# Shaping a nanobody against an OsmC/Ohr family protein

The starting design is a 117-residue nanobody that sits against a largely helical surface of an OsmC/Ohr family protein from Gemmatimonadota. All structures and binding outcomes here are computed predictions, not measurements.

Target sequence: MKITLLGDDAVRLEAAPGPLTVEAERADQPYSPFHMLGSSLALCEYSVLASWAAHAKLPTDDLAVEVRWTVDDKAHQVSAIALTLHWPSLPEARREAAKRATAICPIHRTLSHPPPIAVEVRQ

Starting nanobody: QWQLVESGGGLVQAGGSLRLSCTASGFTVGTATMGWYRQTAGNEREWVAFIFFFGFILYADSVKGRFTISRDNAKNTVYLQMNSLKPEDTAVYYCAALSLSEKRESWGQGTPVTVSS

Predicted complex (target, then binder):
Amino acid sequence: MKITLLGDDAVRLEAAPGPLTVEAERADQPYSPFHMLGSSLALCEYSVLASWAAHAKLPTDDLAVEVRWTVDDKAHQVSAIALTLHWPSLPEARREAAKRATAICPIHRTLSHPPPIAVEVRQ
Amino acid sequence: QWQLVESGGGLVQAGGSLRLSCTASGFTVGTATMGWYRQTAGNEREWVAFIFFFGFILYADSVKGRFTISRDNAKNTVYLQMNSLKPEDTAVYYCAALSLSEKRESWGQGTPVTVSS
Repeated sequence: MKITLLGDDAVRLEAAPGPLTVEAERADQPYSPFHMLGSSLALCEYSVLASWAAHAKLPTDDLAVEVRWTVDDKAHQVSAIALTLHWPSLPEARREAAKRATAICPIHRTLSHPPPIAVEVRQ
Repeated sequence: QWQLVESGGGLVQAGGSLRLSCTASGFTVGTATMGWYRQTAGNEREWVAFIFFFGFILYADSVKGRFTISRDNAKNTVYLQMNSLKPEDTAVYYCAALSLSEKRESWGQGTPVTVSS
């Protein structure tokens, strides 16, 4: 698998041989916490889509998952996330089913229904 | 080089239980998405349960609440505990592995399960 950092506000995950790699389009692009959040969603969505595609006997060689986000500077949080599936071989009749399959991803569900966060300080 | 060997199938009466095992060689089960499929004569294989490499589990609606998938990384084995079996569960059960890093799909030979009424 390969993750490409697309500037400051997106990632793309696609198939590649060998171990998982993370690459940036710019030499000075940091792998930020927002890129880590986006990458988590992209990998989860890809994994769910690959399993759904195996059941439906669909190839995934050309599947890429792009996650793009908007940061609300005043609220100090991500305010929107756009998920784009790049899948040229996907039959038109399967497009809506693929979109529904993305909702199975537990990262997607967690972002839609955020859990409480408890904090403990130990010294 | 990837191999999956299923075991634990057999004949059981309705309401009974079976545990299927799938032992892997050539790879570590914890690095792949592992699943069970089943096939009845004259029909296509249908998925039953998945355990994703990150531990997330899915069940088909027809088996939810009755079947439990699990893995034991130390034994390199995935299990399907099948409870409250029905005659409709009669099928050949196949273990499958999907690796995203290897771009690879592997299947076992299948283990037959017959549930008599």

Numbering runs sequentially along each chain and follows no antibody scheme. Residues belong to the nanobody unless marked as the target's.

CDR2 presents a cluster of phenylalanines. F50 rests on target S51, F52 on target S47, V48 and S51, F53 on target L43, and F54 on target S47. F56 covers target I104 and P106, with L58 also against target I104.

In CDR3, L98 meets target A50, L100 lies across target M1, Y46 and S47, and S101 makes a backbone-to-backbone hydrogen bond with target G18. K103 touches target A15 and forms a salt bridge with target D61. From the framework, W47 leans on target H55 and E44 pairs with the charge of target K57.

Each variant is built from the best design so far, called the current lead, and compared with it.

## Where CDR2 and CDR3 meet the helices

Imagine the starting design with only F56W and L98F changed: how would its affinity compare? It is predicted to be far lower. F56 fits against target I104 and P106, and L98 against target A50, but the variant has no reliable placement on the target. Both side chains grow, so crowding is plausible, though neither mutation can be singled out.

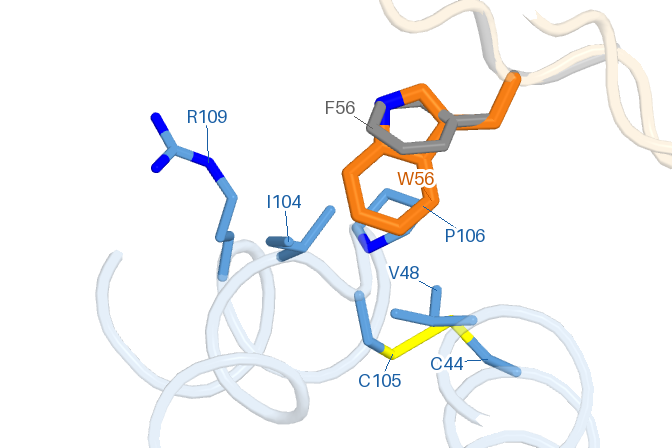
F56W overlaid on the earlier pose near target I104 and P106, with the old side chain gray, the new one orange and target residues blue. Throughout, dashed lines are the polar contacts of just the one model drawn; the text counts only contacts that most of the models share.

What word describes the effect of F53L, L100N and E105D on binding? Decline, and the predicted drop is steep. No dependable pose emerges. In the current lead, F53 touches target L43, L100 covers target M1, Y46 and S47, and E105 only grazes target A54. Losing a ring and replacing leucine with a polar amide may both weaken hydrophobic packing.

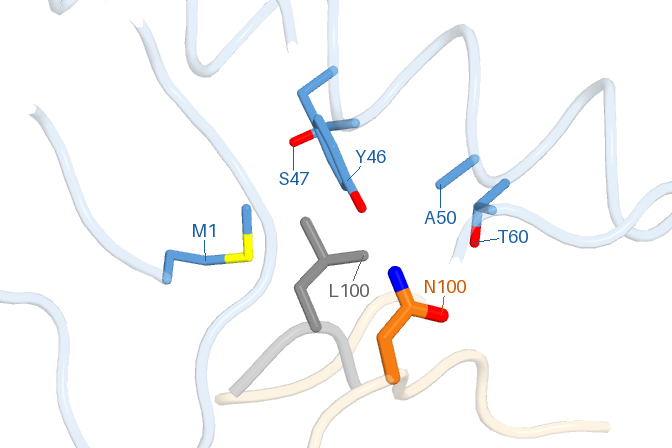
L100N overlaid on the earlier pose, near target M1, Y46 and S47.

Does a variant with F50H, I57T and L100M gain or lose affinity? It gains in the prediction and becomes the current lead. H50 keeps a ring against target S51 and adds a hydrogen bond to it, which phenylalanine's side chain cannot offer. Flexible M100 lies on target Y46, S47 and A50, where leucine meets target M1, Y46 and S47. Position 57 has no consistent contact in either form. The hydrogen bond is an appealing explanation, but the three mutations arrive together, and all are carried forward.

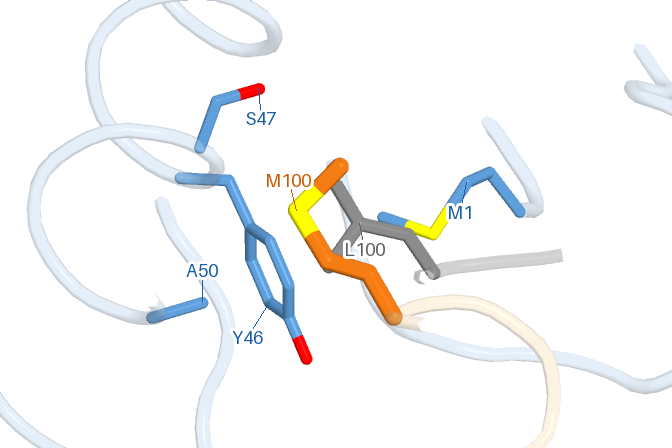
L100M beside target M1, Y46, S47 and A50.

Are F52T and F56N worth making? Probably not, as binding is predicted to fall sharply. The two rings cover target S47, V48 and S51 and target I104 and P106, respectively, and without them the nanobody finds no convincing position. Small polar side chains probably cannot replace that much nonpolar surface.

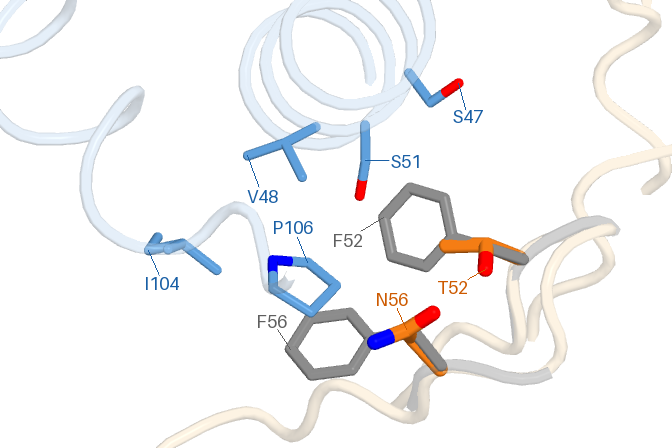
F52T and F56N overlaid on the earlier pose, with target S47, V48, S51, I104 and P106.

## Around target S47 and S51

Does T33I hurt binding? No, it is predicted to help, and it joins the current lead. This CDR1 threonine makes no lasting contact, whereas isoleucine settles against target S47. Both side chains branch close to the backbone, but isoleucine is longer and nonpolar, so it likely fills a gap. Even a serine on the target can offer a surface for hydrophobic packing.

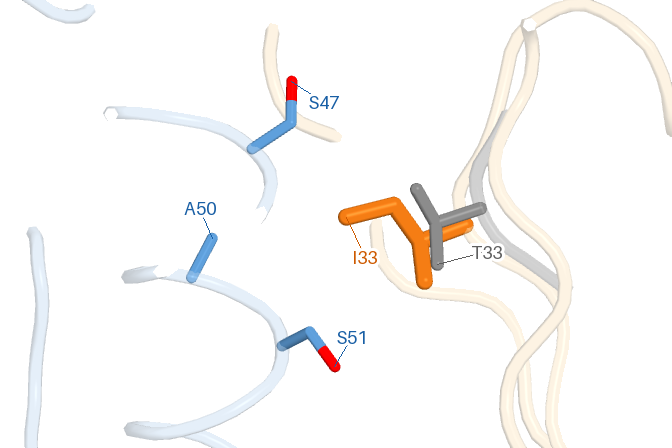
T33I beside target S47, A50 and S51.

True or false: restoring two original residues with H50F and M100L costs some binding? True, predicted binding drops. F50 still touches target S51 but loses the hydrogen bond, while L100 meets target M1, Y46 and S47, just as M100 does in the current lead. Since T57 stays in place, at least one of H50 and M100 appears useful in its own right. The contacts point toward H50 without isolating it.

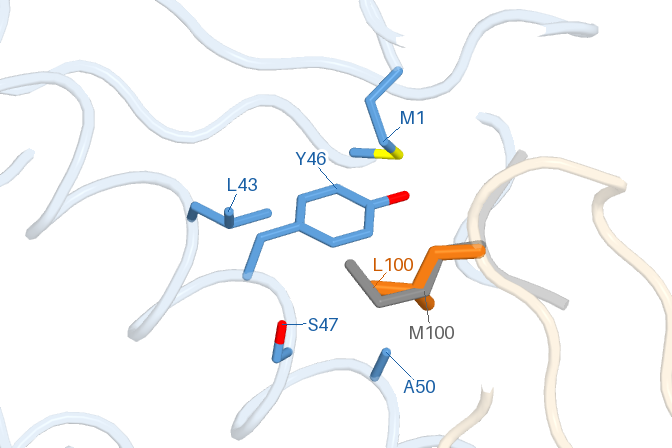
M100L beside target M1, Y46 and S47.

Suppose the current lead carries I33D and M100L: where does its affinity stand? Much lower, by prediction. D33 hardly reaches target S47, where isoleucine sits snugly, and L100 keeps target Y46 and S47 but loses target M1. Elsewhere, L98 leaves target A54 and K103 gains a hydrogen bond to the backbone of target T60. Aspartate is costly to shield from water without a partner, which may explain the loss, although M100L could contribute.

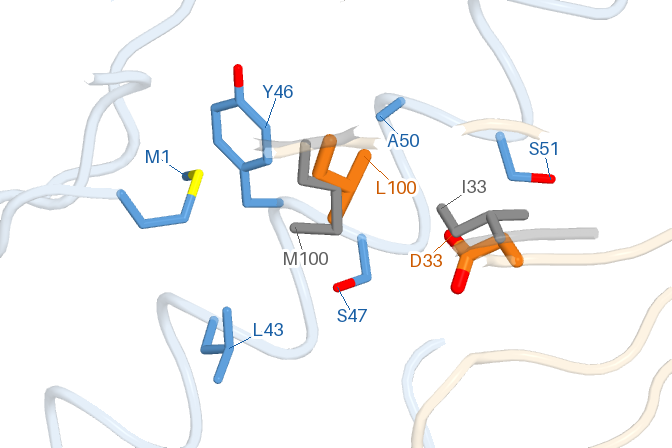
I33D and M100L among target M1, Y46, S47 and S51.

What does F54I alone do to predicted binding? Collapse. F54 spans target S47 and P106 in the current lead, and the isoleucine variant cannot be placed with confidence. Hydrophobicity alone seems insufficient here, perhaps because a branched chain lacks the reach and flat face of the ring.

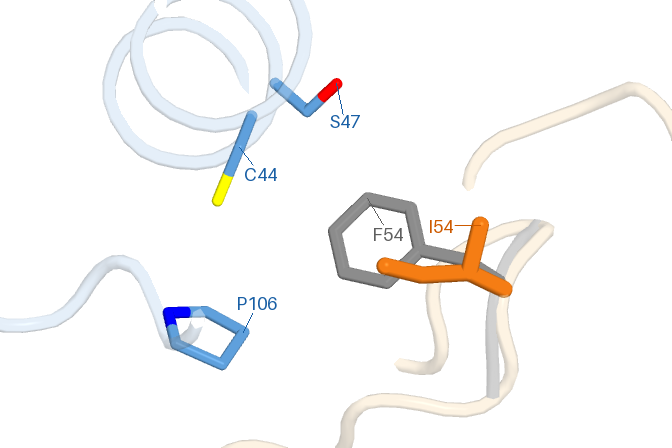
F54I overlaid on the earlier pose, near target C44, S47 and P106.

Is affinity gained or lost with H50F, M100L and S101A? The modelled affinity goes down. The hydrogen bond from position 50 to target S51 disappears again, while position 100 keeps its partners. Residue 101, whether serine or alanine, only brushes target M1, A16, P17 and G18. Adding S101A therefore does not rescue the double reversion.

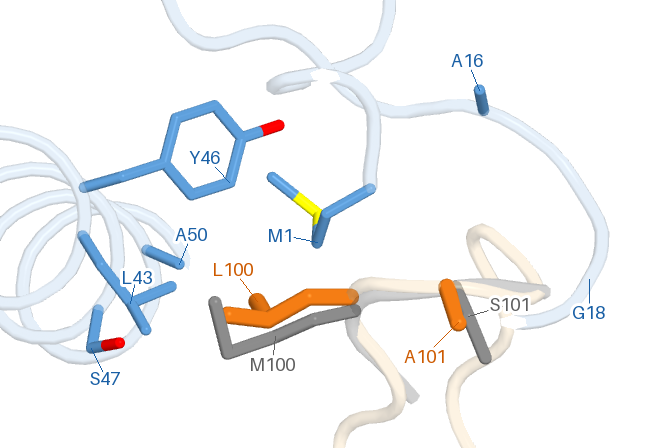
M100L and S101A near target M1, A16, G18, Y46 and S47.

## The patch at target I104 and P106

Is L58Y worth adopting? Probably not, because a large loss of binding is predicted. Tyrosine keeps leucine's contact with target I104 and even adds a hydrogen bond to that residue's backbone, so the contacts do not explain the result. The larger ring may be hard to accommodate. A new hydrogen bond does not by itself make a better design.

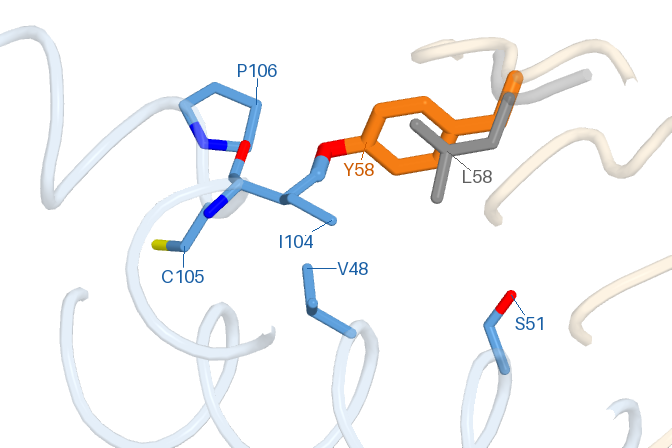
L58Y beside target I104, C105 and P106.

Does F56D harm binding? Yes, the predicted damage is severe. Phenylalanine covers target I104 and P106, and with aspartate there is no trustworthy pose. Those two nonpolar side chains offer nothing to compensate a negative charge. This single mutation shows that position 56 is sensitive on its own, which the earlier paired changes leave open.

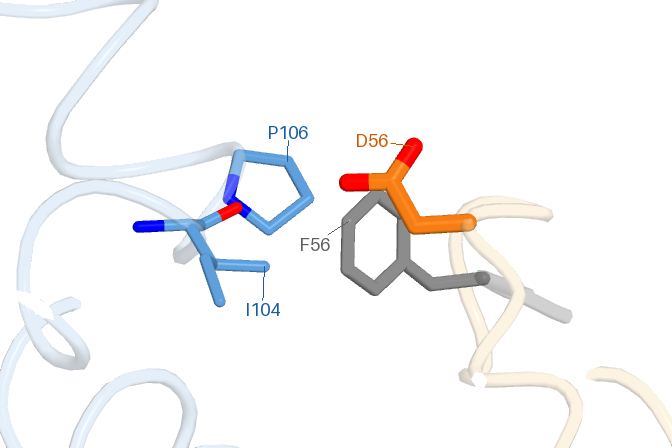
F56D beside target I104 and P106.

True or false: F56M, M100H and K103I together give up some binding? True, the computed binding is weaker. M56 still covers target I104 and P106, and I103 touches target A15 as lysine does. H100 keeps target M1 and Y46 but loses methionine's contact with target S47. That missing contact, the lost ring at 56 or the lost charge at 103 could each play a part.

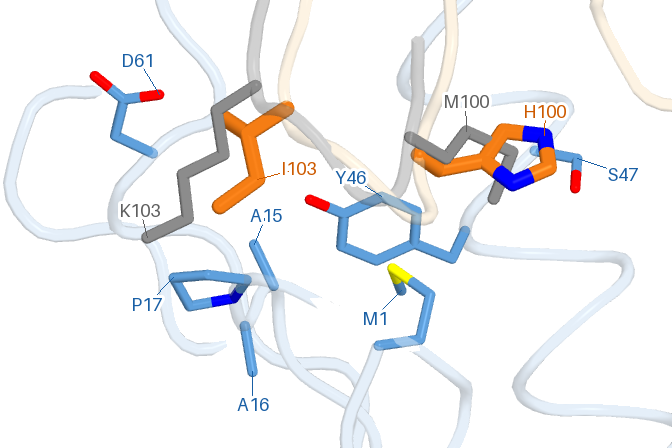
M100H and K103I near target M1, A15, Y46, S47 and D61.

## The CDR2 rings and the flank of CDR3

Picture the current lead with F53Y as its only change: how does affinity compare? It is expected to stay about the same, and F53 is kept. Phenylalanine rests on target L43, while tyrosine instead lies against target S47 and hydrogen bonds to it. One interaction seems to be traded for another of similar value, with the aromatic ring preserved.

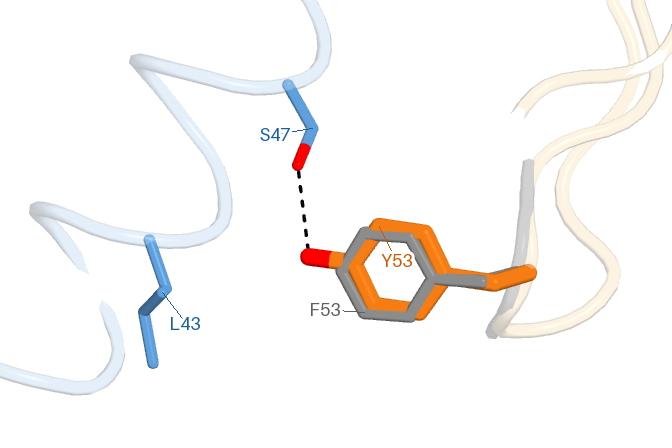
F53Y beside target L43 and S47.

Which word sums up the effect of S101A with E105S? Improvement, as predicted binding rises, and both mutations enter the current lead. Their own contacts do not explain why. Position 101 still only skims target M1, A16, P17 and G18, and position 105 has no stable contact before or after. Nearby, however, M100 gains packing against target A50 and K103 against target D61, suggesting that CDR3 settles differently. Neither mutation is tested alone, so the gain belongs to the pair.

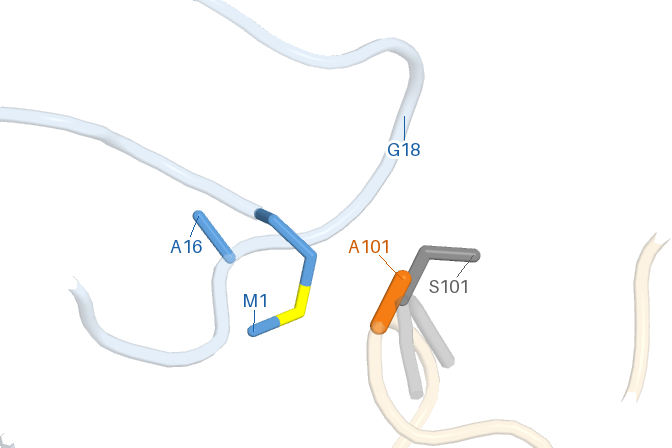
S101A beside target M1, A16 and G18.

Would F53K pay off? Probably not, since the prediction is a heavy loss of binding. F53 lies against target L43, and the lysine variant has no credible bound arrangement. With tyrosine tolerated here, the position seems to suit an aromatic ring much better than a flexible, charged chain.

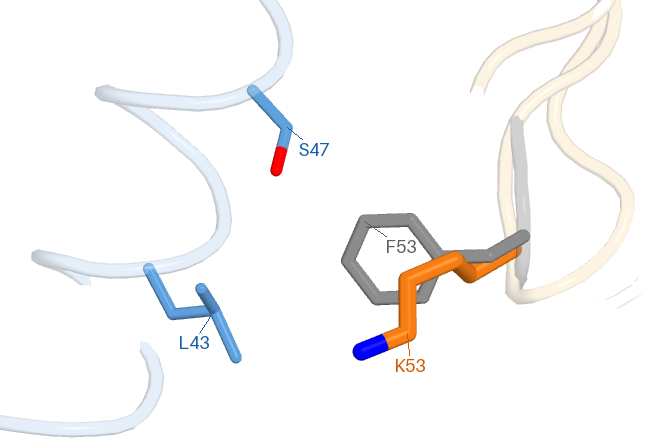
F53K overlaid on the earlier pose, near target L43 and S47.

And is F54A worth making? Probably not, with binding predicted to drop a long way. The ring that spans target S47 and P106 shrinks to a methyl group, and the pose becomes uncertain. Alanine likely leaves that space unfilled, reinforcing the lesson of F54I.

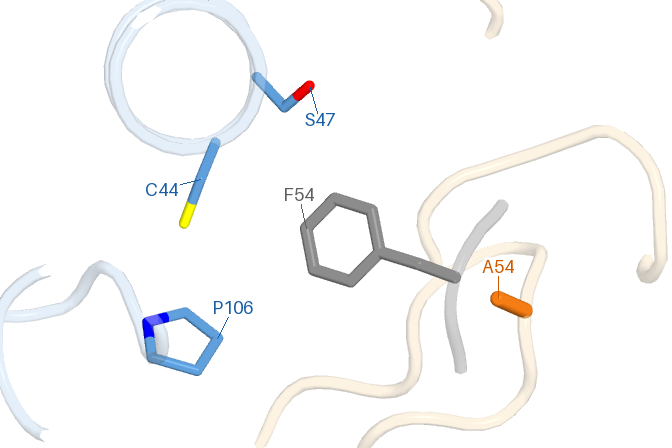
F54A overlaid on the earlier pose, near target C44, S47 and P106.

## Across the helical face

Do H50F, F56G and M100L hurt binding? Yes, badly, according to the prediction, and no reliable pose remains. In the current lead, H50 hydrogen bonds to target S51, F56 covers target I104 and P106, and M100 lies on target M1, Y46, S47 and A50. The two reversions cause a smaller loss in an earlier lead, so removing the side chain at 56 probably adds to the damage. Glycine may also loosen the loop.

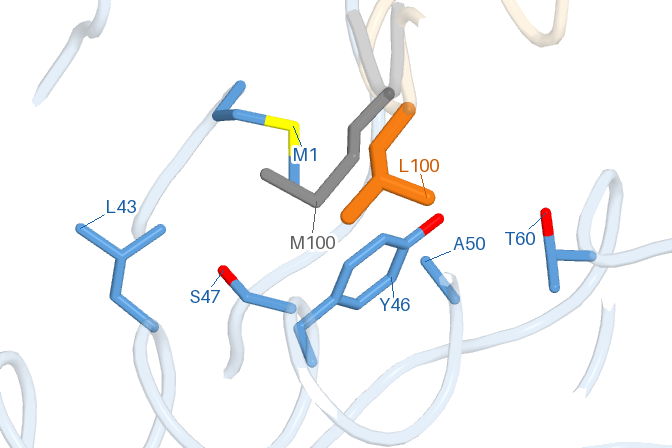
M100L overlaid on the earlier pose, near target M1, Y46, S47 and A50.

True or false: F54H costs the nanobody some binding? True, and the predicted loss is large. Histidine is flat and aromatic, yet putting it in place of the phenyl ring on target S47 and P106 leaves no well-defined pose. It may be too small or too polar for this spot. The same substitution finds a hydrogen bond at position 50, a reminder that the surroundings decide what a swap does.

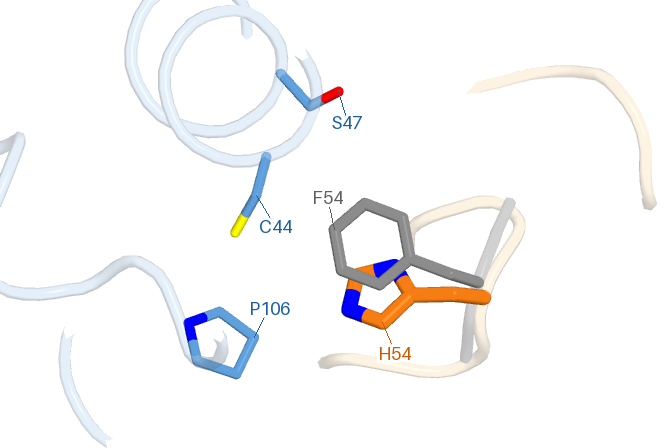
F54H overlaid on the earlier pose, near target C44, S47 and P106.

Imagine the current lead with F56M and L98M: how would its affinity compare? Lower affinity is predicted. M56 retains the contacts with target I104 and P106, and M98 reaches target A50 as well as target A54, which leucine already touches. Meanwhile, framework Y37 loses its contact with target H55. Both variants containing F56M keep a pose but fall behind, which suggests that methionine is only a partial substitute for the ring, though it is never tested alone.

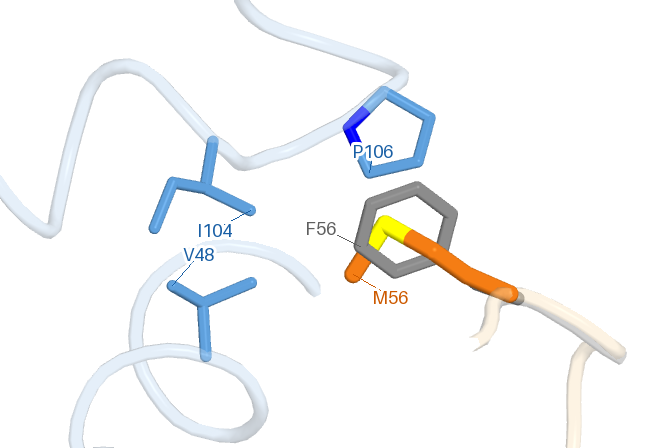
F56M beside target V48, I104 and P106.

## The whole interface

The best design carries T33I, F50H, I57T, L100M, S101A and E105S. Its predicted binding is far better than that of the starting design, and its interface is modelled with moderate confidence.

Final nanobody: QWQLVESGGGLVQAGGSLRLSCTASGFTVGTAIMGWYRQTAGNEREWVAHIFFFGFTLYADSVKGRFTISRDNAKNTVYLQMNSLKPEDTAVYYCAALSMAEKRSSWGQGTPVTVSS

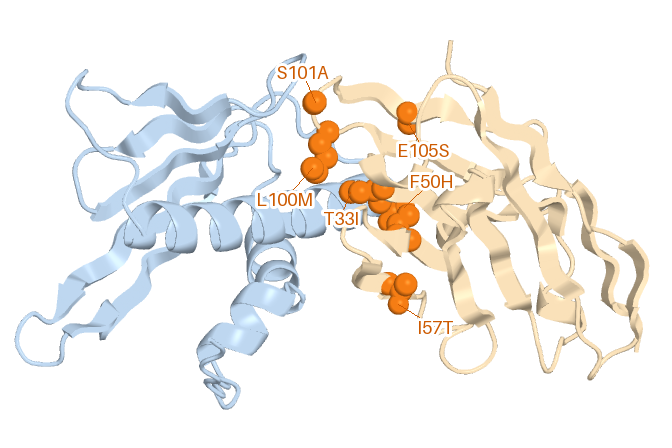
The final complex, with the target pale blue, the nanobody pale orange and side chains that differ from the start as orange spheres.

The predictions favor an aromatic CDR2 spread over the target's helices. F54, on target S47 and P106, is strongly preferred to isoleucine, alanine or histidine. F56 suits the nonpolar patch at target I104 and P106, where every variant that replaces it does worse, and neighboring position 58 favors leucine over tyrosine. Position 53 accepts phenylalanine or tyrosine. F52 covers target S47, V48 and S51, although its contribution is never isolated.

Around that core, the favored design has nonpolar I33 against target S47, H50 hydrogen bonding to target S51, and flexible M100 across target M1, Y46, S47 and A50. The evidence supports H50 and M100 as a pair, and likewise the small residues A101 and S105. At the edges, the design keeps L98 on target A54, K103 on target A15 and D61, Y37 and W47 on target H55, and the salt bridge from E44 to target K57.

The predictions argue against charge in the packed core, as with lysine at 53, aspartate at 56 and probably aspartate at 33. They also disfavor trading the CDR2 rings for small side chains, or adding bulk at 58 even when it brings a hydrogen bond.